# A helical minibinder on the surface of FAM136A

The surface we are looking at is a long strip of helices on FAM136A from Oomycota, where hydrophobic side chains lie among many glutamines. A 65-residue minibinder covers it, mainly with its first helix.

Target sequence: MADTQLQDAVAKMVDLLDRNFLRALQRDGYLCAAKVFENKNWSSEQLTAAVERCQRPTQQLNHFMQQEMQNFQNRVQRCAQDCQDKAQDSLPSSGNPSEAQIARAQKDMEKCVSRCVDTHVGLLPNISARIEQAVTQIKEQSQ

Starting binder: MSSFFKKIKLIFKLAKAFFGLHEATNNLVGAAGDPEKAEKALEAVEEYEKEIRELREALEKEDKE

This is the structural model for those sequences.
Amino acid sequence: MADTQLQDAVAKMVDLLDRNFLRALQRDGYLCAAKVFENKNWSSEQLTAAVERCQRPTQQLNHFMQQEMQNFQNRVQRCAQDCQDKAQDSLPSSGNPSEAQIARAQKDMEKCVSRCVDTHVGLLPNISARIEQAVTQIKEQSQ
Amino acid sequence: MSSFFKKIKLIFKLAKAFFGLHEATNNLVGAAGDPEKAEKALEAVEEYEKEIRELREALEKEDKE
């Protein structure tokens, strides 16, 4: 339920980032590389270095997106772990919890995790906006 | 709860592997005229493609439960 919601949201964001930003920078890099090969007097080493520079913006965006995904994953997992810890803390440390106590703790945990997912899925537009800003900065720096 | 954390790991591994494949493909283009770099980049592409297939299979397995 909550895991399926998160899966769908992450997949949609990855597809959107690919379509709106990655492919565009990739295209610019290939056009840049094609122009580099017009320099007929350059050495093989000079051509290779110039092609690498053409691909730098795409590499920078890719690294930024991977870092954002790792940070987002860490936040979701930390939130869900806190939910699990709180549910465990609600049970008596000595003696046997009743079936009602166990069921109540489980239900509370599931509601807590659902809120974690809702909250973090709600942050995905903010993450996308940060990535758009990064694209703008990368393009400005590539001059 | 264990199943939730397991599925979350797979979701994000798949997203990161997709970006890794894109990076490896770029490195292959950037390896023009350098056979050693081209070989390493091709190996990375093949590794990411395998990882993506395996992660998709693992996610399908979790959805059946």
């Amino acid at each position: 339920m909550a895991d399926t919601q998160l899966q769908d949201a992450v997949a949609k964001m990855v597809d959107l980032l690919d379509r709106n930003f990655l492919r565009a920078l990739q295209r610019d890099g290939y056009l840049c590389a094609a122009k580099v090969f017009e320099n007929k007097n350059w050495s093989s080493e000079q051509l290779t270095a110039a092609v690498e520079r053409c691909q730098r913006p795409t590499q920078q965006l890719n690294h930024f997106m991977q870092q954002e995904m790792q940070n987002f994953q860490n936040r979701v997992q930390r939130c869900a772990q806190d939910c699990q810890d709180k549910a465990q803390d609600s049970l008596p440390s000595s003696g046997n919890p009743s079936e009602a106590q166990i069921a109540r703790a489980q239900k509370d945990m599931e509601k807590c995790v659902s809120r974690c997912v809702d909250t973090h899925v709600g942050l995905l537009p903010n993450i996308s906006a940060r990535i758009e800003q990064a694209v703008t900065q990368i393009k400005e720096q590539s001059q | 709860m264990s199943s939730f954390f397991k599925k979350i790991k797979l979701i994000f591994k798949l997203a990161k592997a997709f970006f890794g494949l894109h990076e490896a493909t770029n490195n292959l283009v950037g390896a023009a005229g350098d056979p050693e770099k081209a070989e390493k980049a091709l190996e990375a592409v093949e590794e990411y493609e395998k990882e993506i297939r395996e992660l998709r299979e693992a996610l399908e397995k979790e959805d059946k439960e």

Nothing here is measured: the structures are modelled, and each change in binding is a prediction of how good a variant's interface is. We compare each mutant with the reference, the best design so far. Mutations always belong to the binder, and target residues are identified as such.

## The middle and far end of the first helix

We begin with K16F/G30M/D63N, which is favored by the calculation and becomes the reference. K16 hydrogen-bonds to target Q70 and Q73, whereas phenylalanine lies against target Q66, M69 and Q70. Methionine gives position 30 a side chain that reaches target Y30, A33, V51 and Q55, and N63, in the second helix, hydrogen-bonds to target Q7. Added hydrophobic burial is a plausible reason, although we cannot divide the credit.

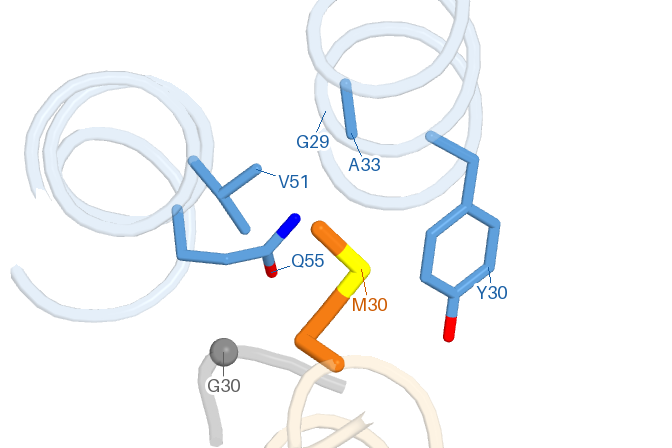
G30M beside target Y30, A33, V51 and Q55, with the old side chain in gray, the new in orange and target residues in blue. Only one of the repeated predictions is pictured each time, with dashes for its possible hydrogen bonds; some don't hold up in repeat predictions, and the text doesn't count them.

Next comes I8V/K9D/H22N, which scores above the reference and replaces it. Valine keeps the isoleucine's contacts with target L6 and Q77, and position 9 stays peripheral. Asparagine at 22 still rests on target L22 and bonds to target Q26, but trades a hydrogen bond to target D18 for one to N62. A small amide may suit this polar rim.

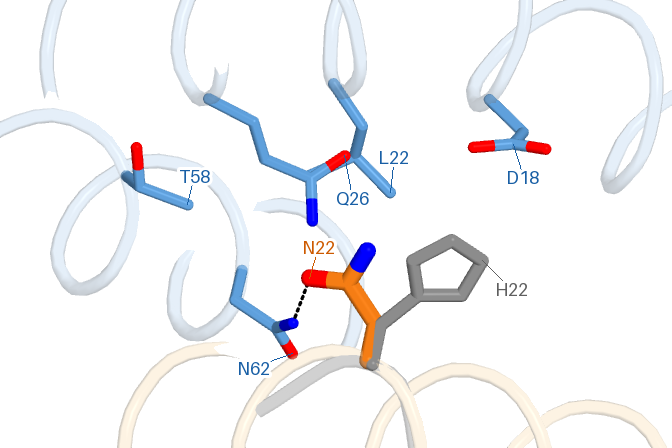
H22N among target D18, L22, Q26 and N62.

D9K/F16M/E23Q is expected to hurt, so we keep the reference. Q23 gains hydrogen bonds to target Q59 and N62, and M16 touches the same residues as the phenylalanine. However, binder F19 loses target M69 and binder V8 loses target L6. A flexible chain at 16 may support the surrounding packing less well than a flat ring.

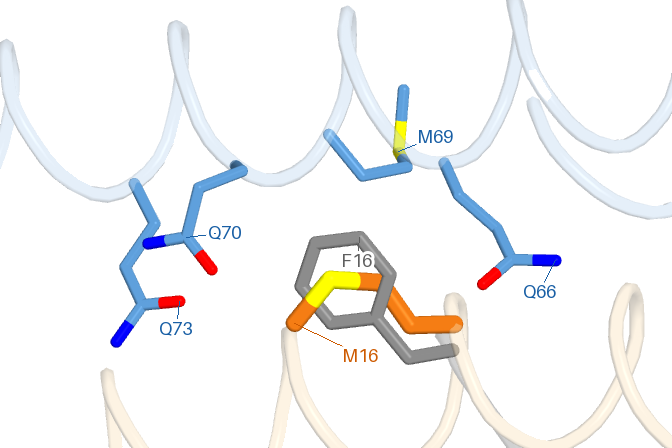
F16M with target Q66, M69, Q70 and Q73.

With N26K/N27Y/N63Y, the design scores far below the reference. The asparagines at 26 and 27 hydrogen-bond to target Y30 and Q55; lysine instead leans on target T58, and tyrosine finds no stable partner. Y63 adds contacts around target D3, T4 and Q7, apparently too little to make up for those short polar links.

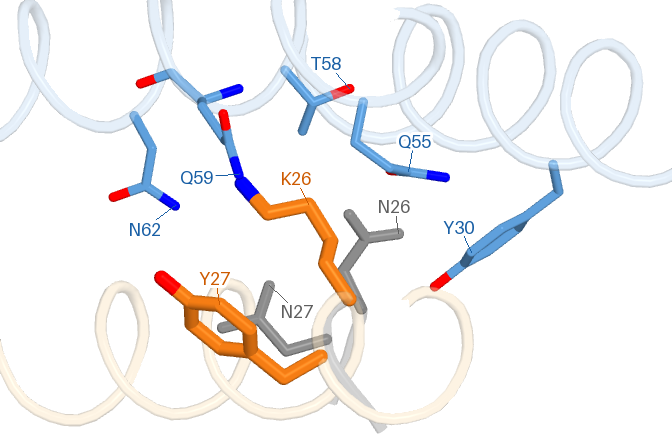
N26K and N27Y near target Y30, Q55 and T58.

## The hydrophobic face of the first helix

The calculation strongly disfavors F4I/D9E/F16L. F4 spans target D3, A80, V113 and V117, while isoleucine reaches only D3 and V113. Leucine at 16 lets go of target Q70, and position 9 remains marginal. Both replacements for phenylalanine are still hydrophobic, which suggests that size and shape matter as well.

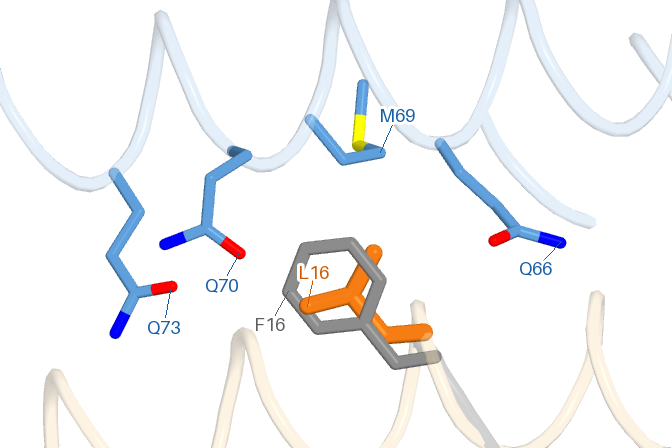
F16L beside target Q66, M69 and Q70.

F4M/F12L/F18M also falls far below the reference. The mutant cannot be placed on the target with confidence, so we have no new contacts to read. We do know what is replaced: the ring at 4, the ring at 18 on target V14, and F12, which sits among target V10, M69, F72 and Q73.

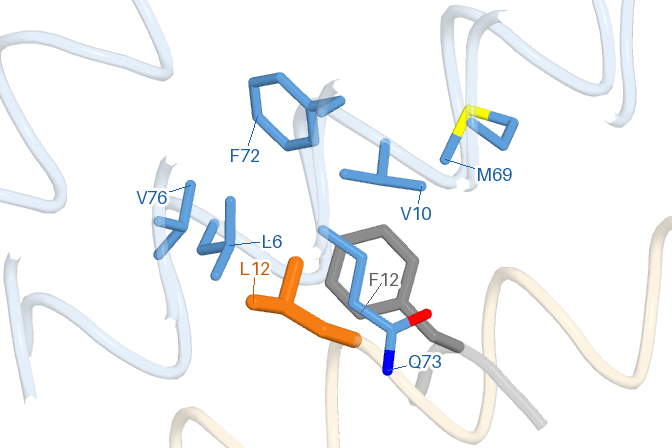
F12L with target V10, M69, F72 and Q73.

V8M/D9S/M30S scores about level with the reference, which stays. M8 adds target V76 to its neighbours, and S9 makes no lasting contact. Serine at 30 gives up the methionine's whole patch and touches target E52 instead. Either that patch matters less than it appears to, or gains elsewhere offset its loss.

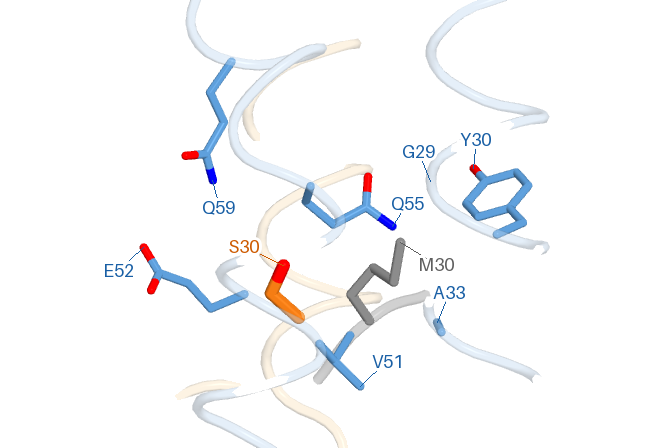
M30S near target Y30, A33, V51, E52 and Q55.

For I11Y/F12S/F18K, the calculation is sharply unfavorable, and it yields no reliable bound arrangement. In the reference, I11 fits against target L6, Q7 and V10, next to F12, while F18 covers target V14. Putting hydroxyl groups and a charge on this face probably makes it costly to bury.

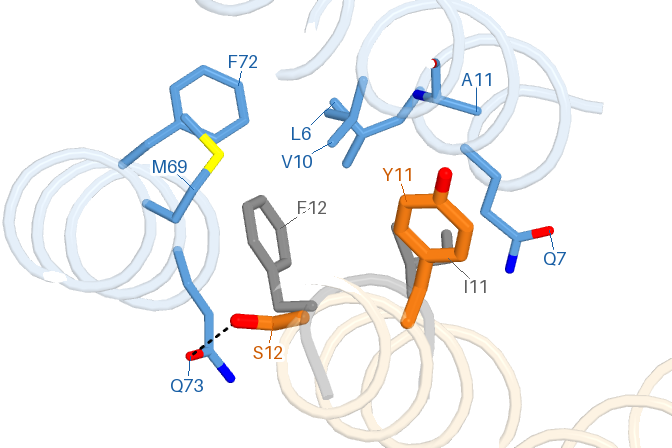
I11Y and F12S with target L6, Q7, V10, M69 and F72.

S3R/F18I/E62M is expected to help, and we carry all three mutations forward. Isoleucine keeps the contact with target V14, so position 18 can do without a ring. Positions 3 and 62 have no persistent partner before or after, and binder N22 actually loses its hydrogen bonds. The contacts do not explain this gain.

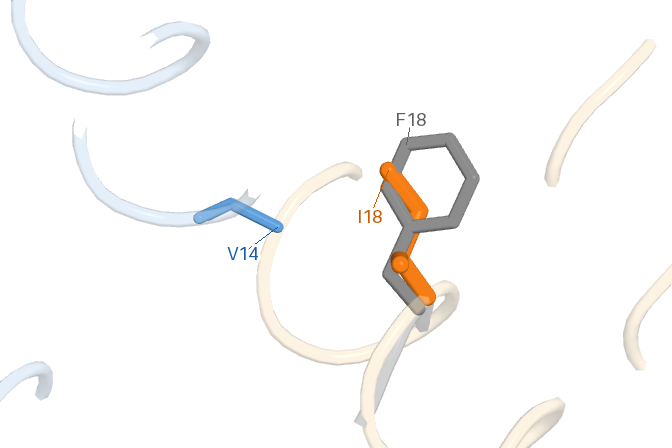
F18I next to target V14.

V8I/I11V/F19N scores below the new reference. F19 lies across target V14, M65, Q66 and M69, with a backbone-mediated hydrogen bond to target N62; asparagine retains only M69. The shorter V11 loses target L6, and I8 loses target Q77. Binder R3 gains a salt bridge to target D3, but thinner hydrophobic packing seems to outweigh it.

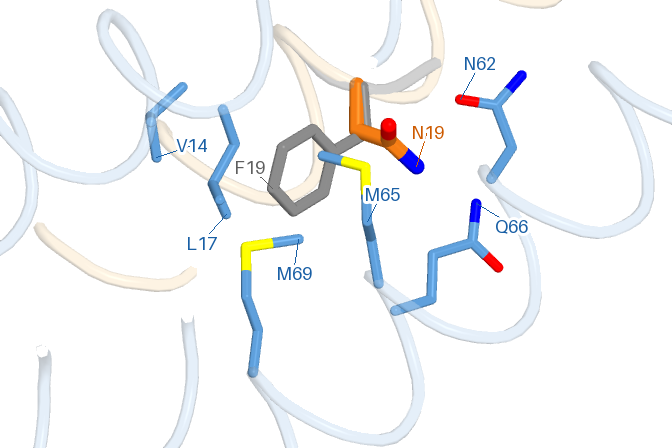
F19N among target V14, N62, M65, Q66 and M69.

## The N-terminal patch and the helix beyond it

The calculation disfavors M1F/N26H/N27H. Binder M1, in the loop before the first helix, reaches target A80, Q84, M109 and V113, while phenylalanine touches only M109. H26 keeps the hydrogen bond to target Y30 and adds packing, and H27 bonds to target Q59 instead of Q55. The loss at position 1 is a likely contributor.

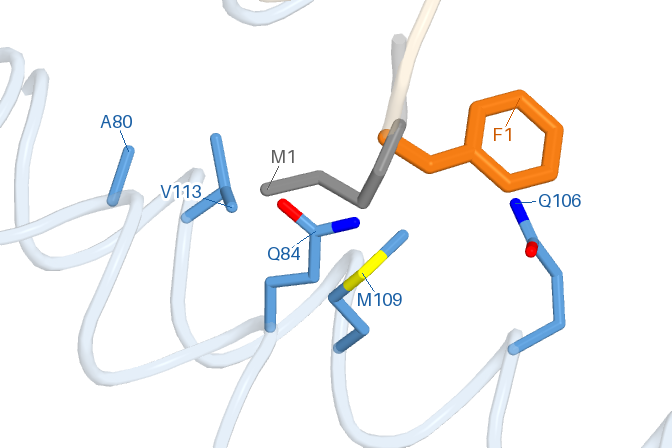
M1F with target A80, Q84, M109 and V113.

D9S/F12W/F16Q is expected to hurt considerably. Tryptophan hydrogen-bonds to target Q73 but leaves target V10 and F72, perhaps because it is too bulky for the phenylalanine's place. Glutamine at 16 keeps only target Q66, and position 9 changes little. Binder F19 also loses target M69, so the central cluster appears to loosen.

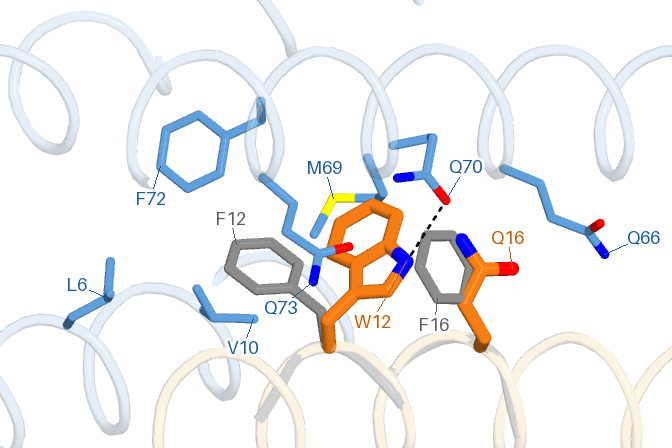
F12W and F16Q around target V10, Q66, M69, F72 and Q73.

Now take M1V/V8H/A15F, which scores well below the reference. Valine at 1 touches only target M109 and E110. Histidine at 8 hydrogen-bonds to target Q77 but leaves L6. F15 reaches target V14, yet binder I18 loses that same residue and binder F12 loses target V10. The added bulk may push its neighbours off the surface.

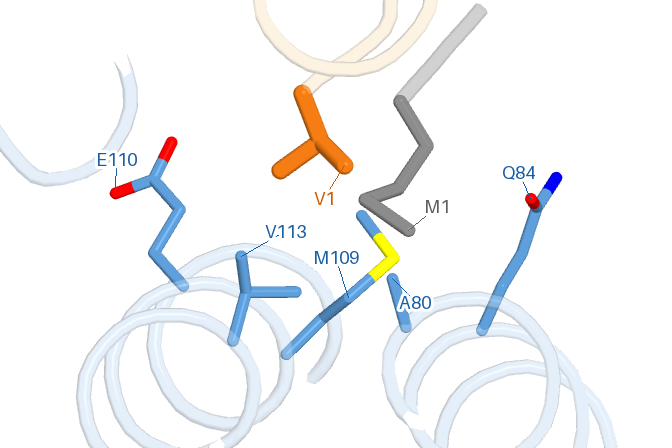
M1V near target A80, Q84, M109, E110 and V113.

M1T/F5L/K7H is disfavored by the calculation. Threonine holds only target M109. F5 rests on target Q77, A80 and Q81, which leucine merely grazes; a broad ring probably covers these glutamine side chains better. H7 hydrogen-bonds to target D3 and Q7, but gives up the lysine's salt bridge to D3.

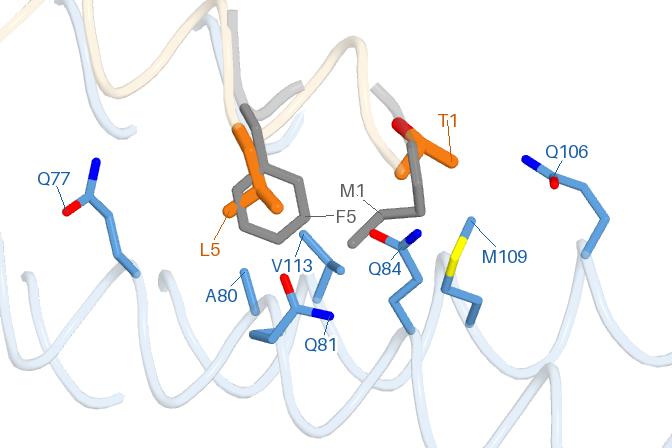
M1T and F5L with target Q77, A80, Q81, M109 and V113.

A large drop is predicted for F4M/F5V/K7R. Methionine at 4 loses target A80 and V117, and valine at 5 only brushes A80. Arginine keeps the positive charge but forms neither the salt bridge to target D3 nor the hydrogen bond to target T4. Even the unchanged binder M1 loses most of its contacts, suggesting that these residues seat one another.

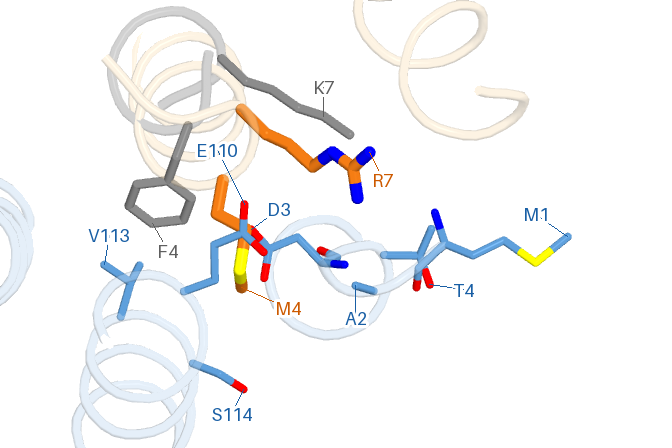
F4M and K7R beside target D3, T4, E110 and V113.

F5P/D9E/K37L is expected to hurt. Proline touches target Q84 and makes a backbone-mediated hydrogen bond with target Q77, but the ring's packing on A80 and Q81 is gone, and binder M1 again loses contacts. E9 stays at the edge. In the second helix, leucine removes the salt bridge between binder K37 and target E52, another possible cost.

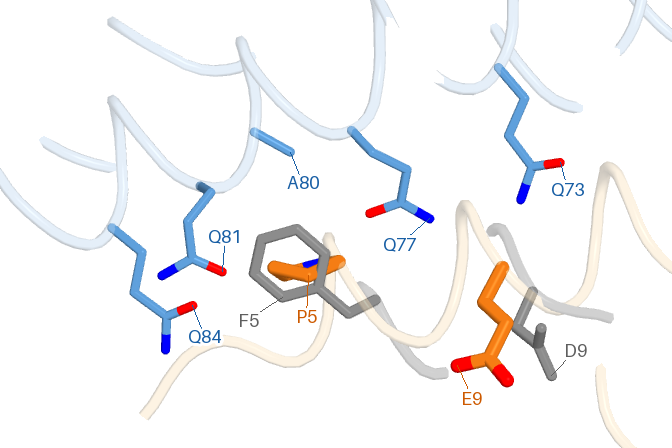
F5P and D9E near target Q73, Q77, A80, Q81 and Q84.

The calculation puts M1F/I11F/E23L far below the reference. Phenylalanine at 1 misses target A80 and V113, while L23 picks up target Q59. F11 has the same partners as isoleucine, but binder V8 loses target L6 and binder I18 loses target V14. The larger side chain may prop the helix away from the target.

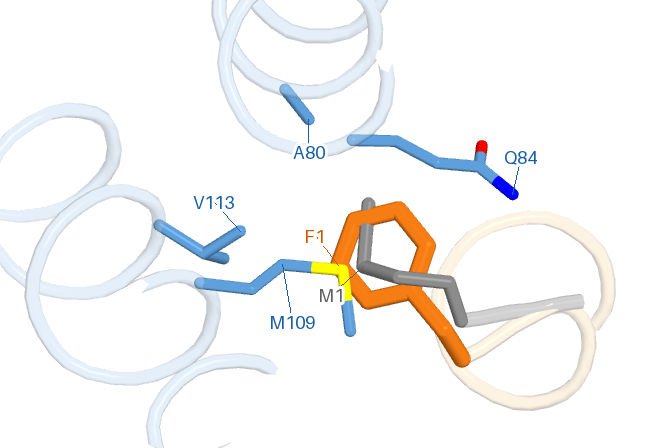
M1F beside target A80, Q84, M109 and V113.

D9E/F16Y/V29A is expected to make little difference, and the reference stands. Tyrosine keeps a ring on target M69 and Q70, loses Q66, and adds hydrogen bonds to Q73 and the nearby target backbone. Alanine at 29 still touches target Y30, and E9 remains peripheral. This fits a preference for an aromatic ring at 16, with no evident reward for the hydroxyl.

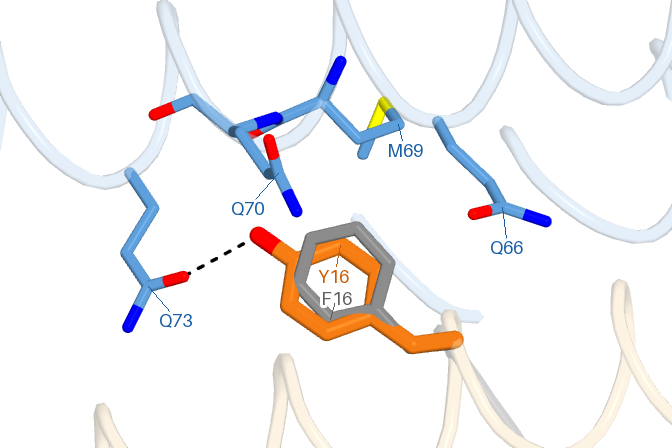
F16Y with target Q66, M69, Q70 and Q73.

F4L/F16S/L59M is heavily disfavored, and no trustworthy complex emerges. L59, in the second helix, only skims target Q7 in the reference. The likelier cause is removing the rings at 4 and 16, which pack on separate patches around target V113 and M69.

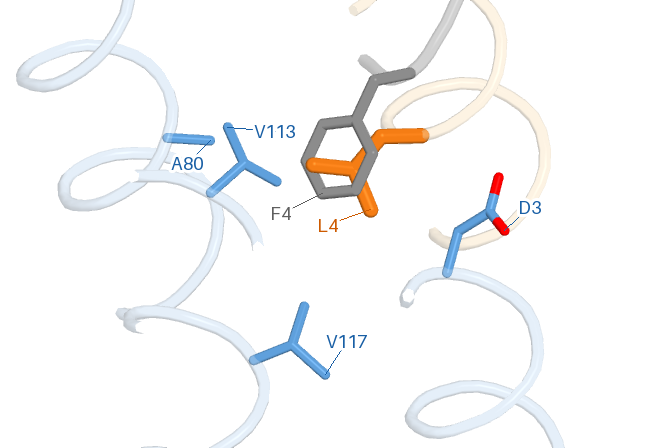
F4L with target D3, A80, V113 and V117.

## The interface as a whole

The best design combines K16F/G30M/D63N, I8V/K9D/H22N and S3R/F18I/E62M, and it scores far above the start, with a confidently modelled interface.

Final binder: MSRFFKKVDLIFKLAFAIFGLNEATNNLVMAAGDPEKAEKALEAVEEYEKEIRELREALEKMNKE

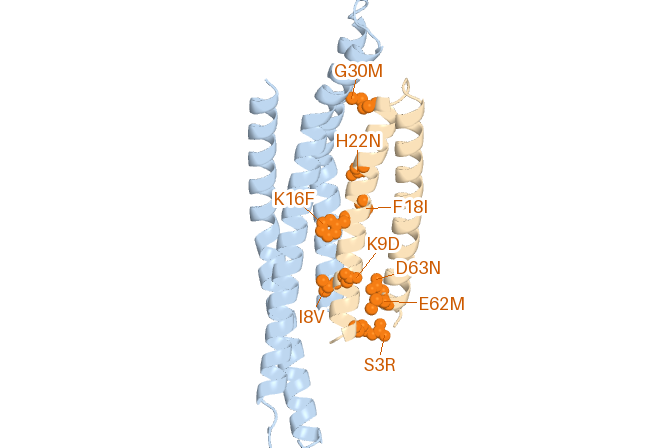
The final complex, with the target in pale blue, the binder in pale orange and side chains that differ from the start as orange spheres.

So what does this target want? Because mutations come in groups, each preference is an inference, but the predictions favor a continuous, closely fitted hydrophobic face. At the N terminus, that means flexible methionine at binder position 1 and phenylalanines at 4 and 5, covering the region around target A80, M109 and V113. In the centre, it means isoleucine at 11 against target L6 and V10, phenylalanines at 12 and 19, and phenylalanine or tyrosine at 16, with all three rings meeting target M69. Valine at 8 and isoleucine at 18 are large enough.

Around that face, the favored design keeps lysines at 7 and 37 for target D3 and E52, and asparagines at 26, 27 and 63 for target Y30, Q55 and Q7. Positions 9, 29 and 30 appear more tolerant. The predictions argue against replacing the rings at 4, 5, 12, 16 and 19 with aliphatic or small polar side chains, adding bulk at 11, 12 or 15, and trading hydrophobic packing for extra hydrogen bonds.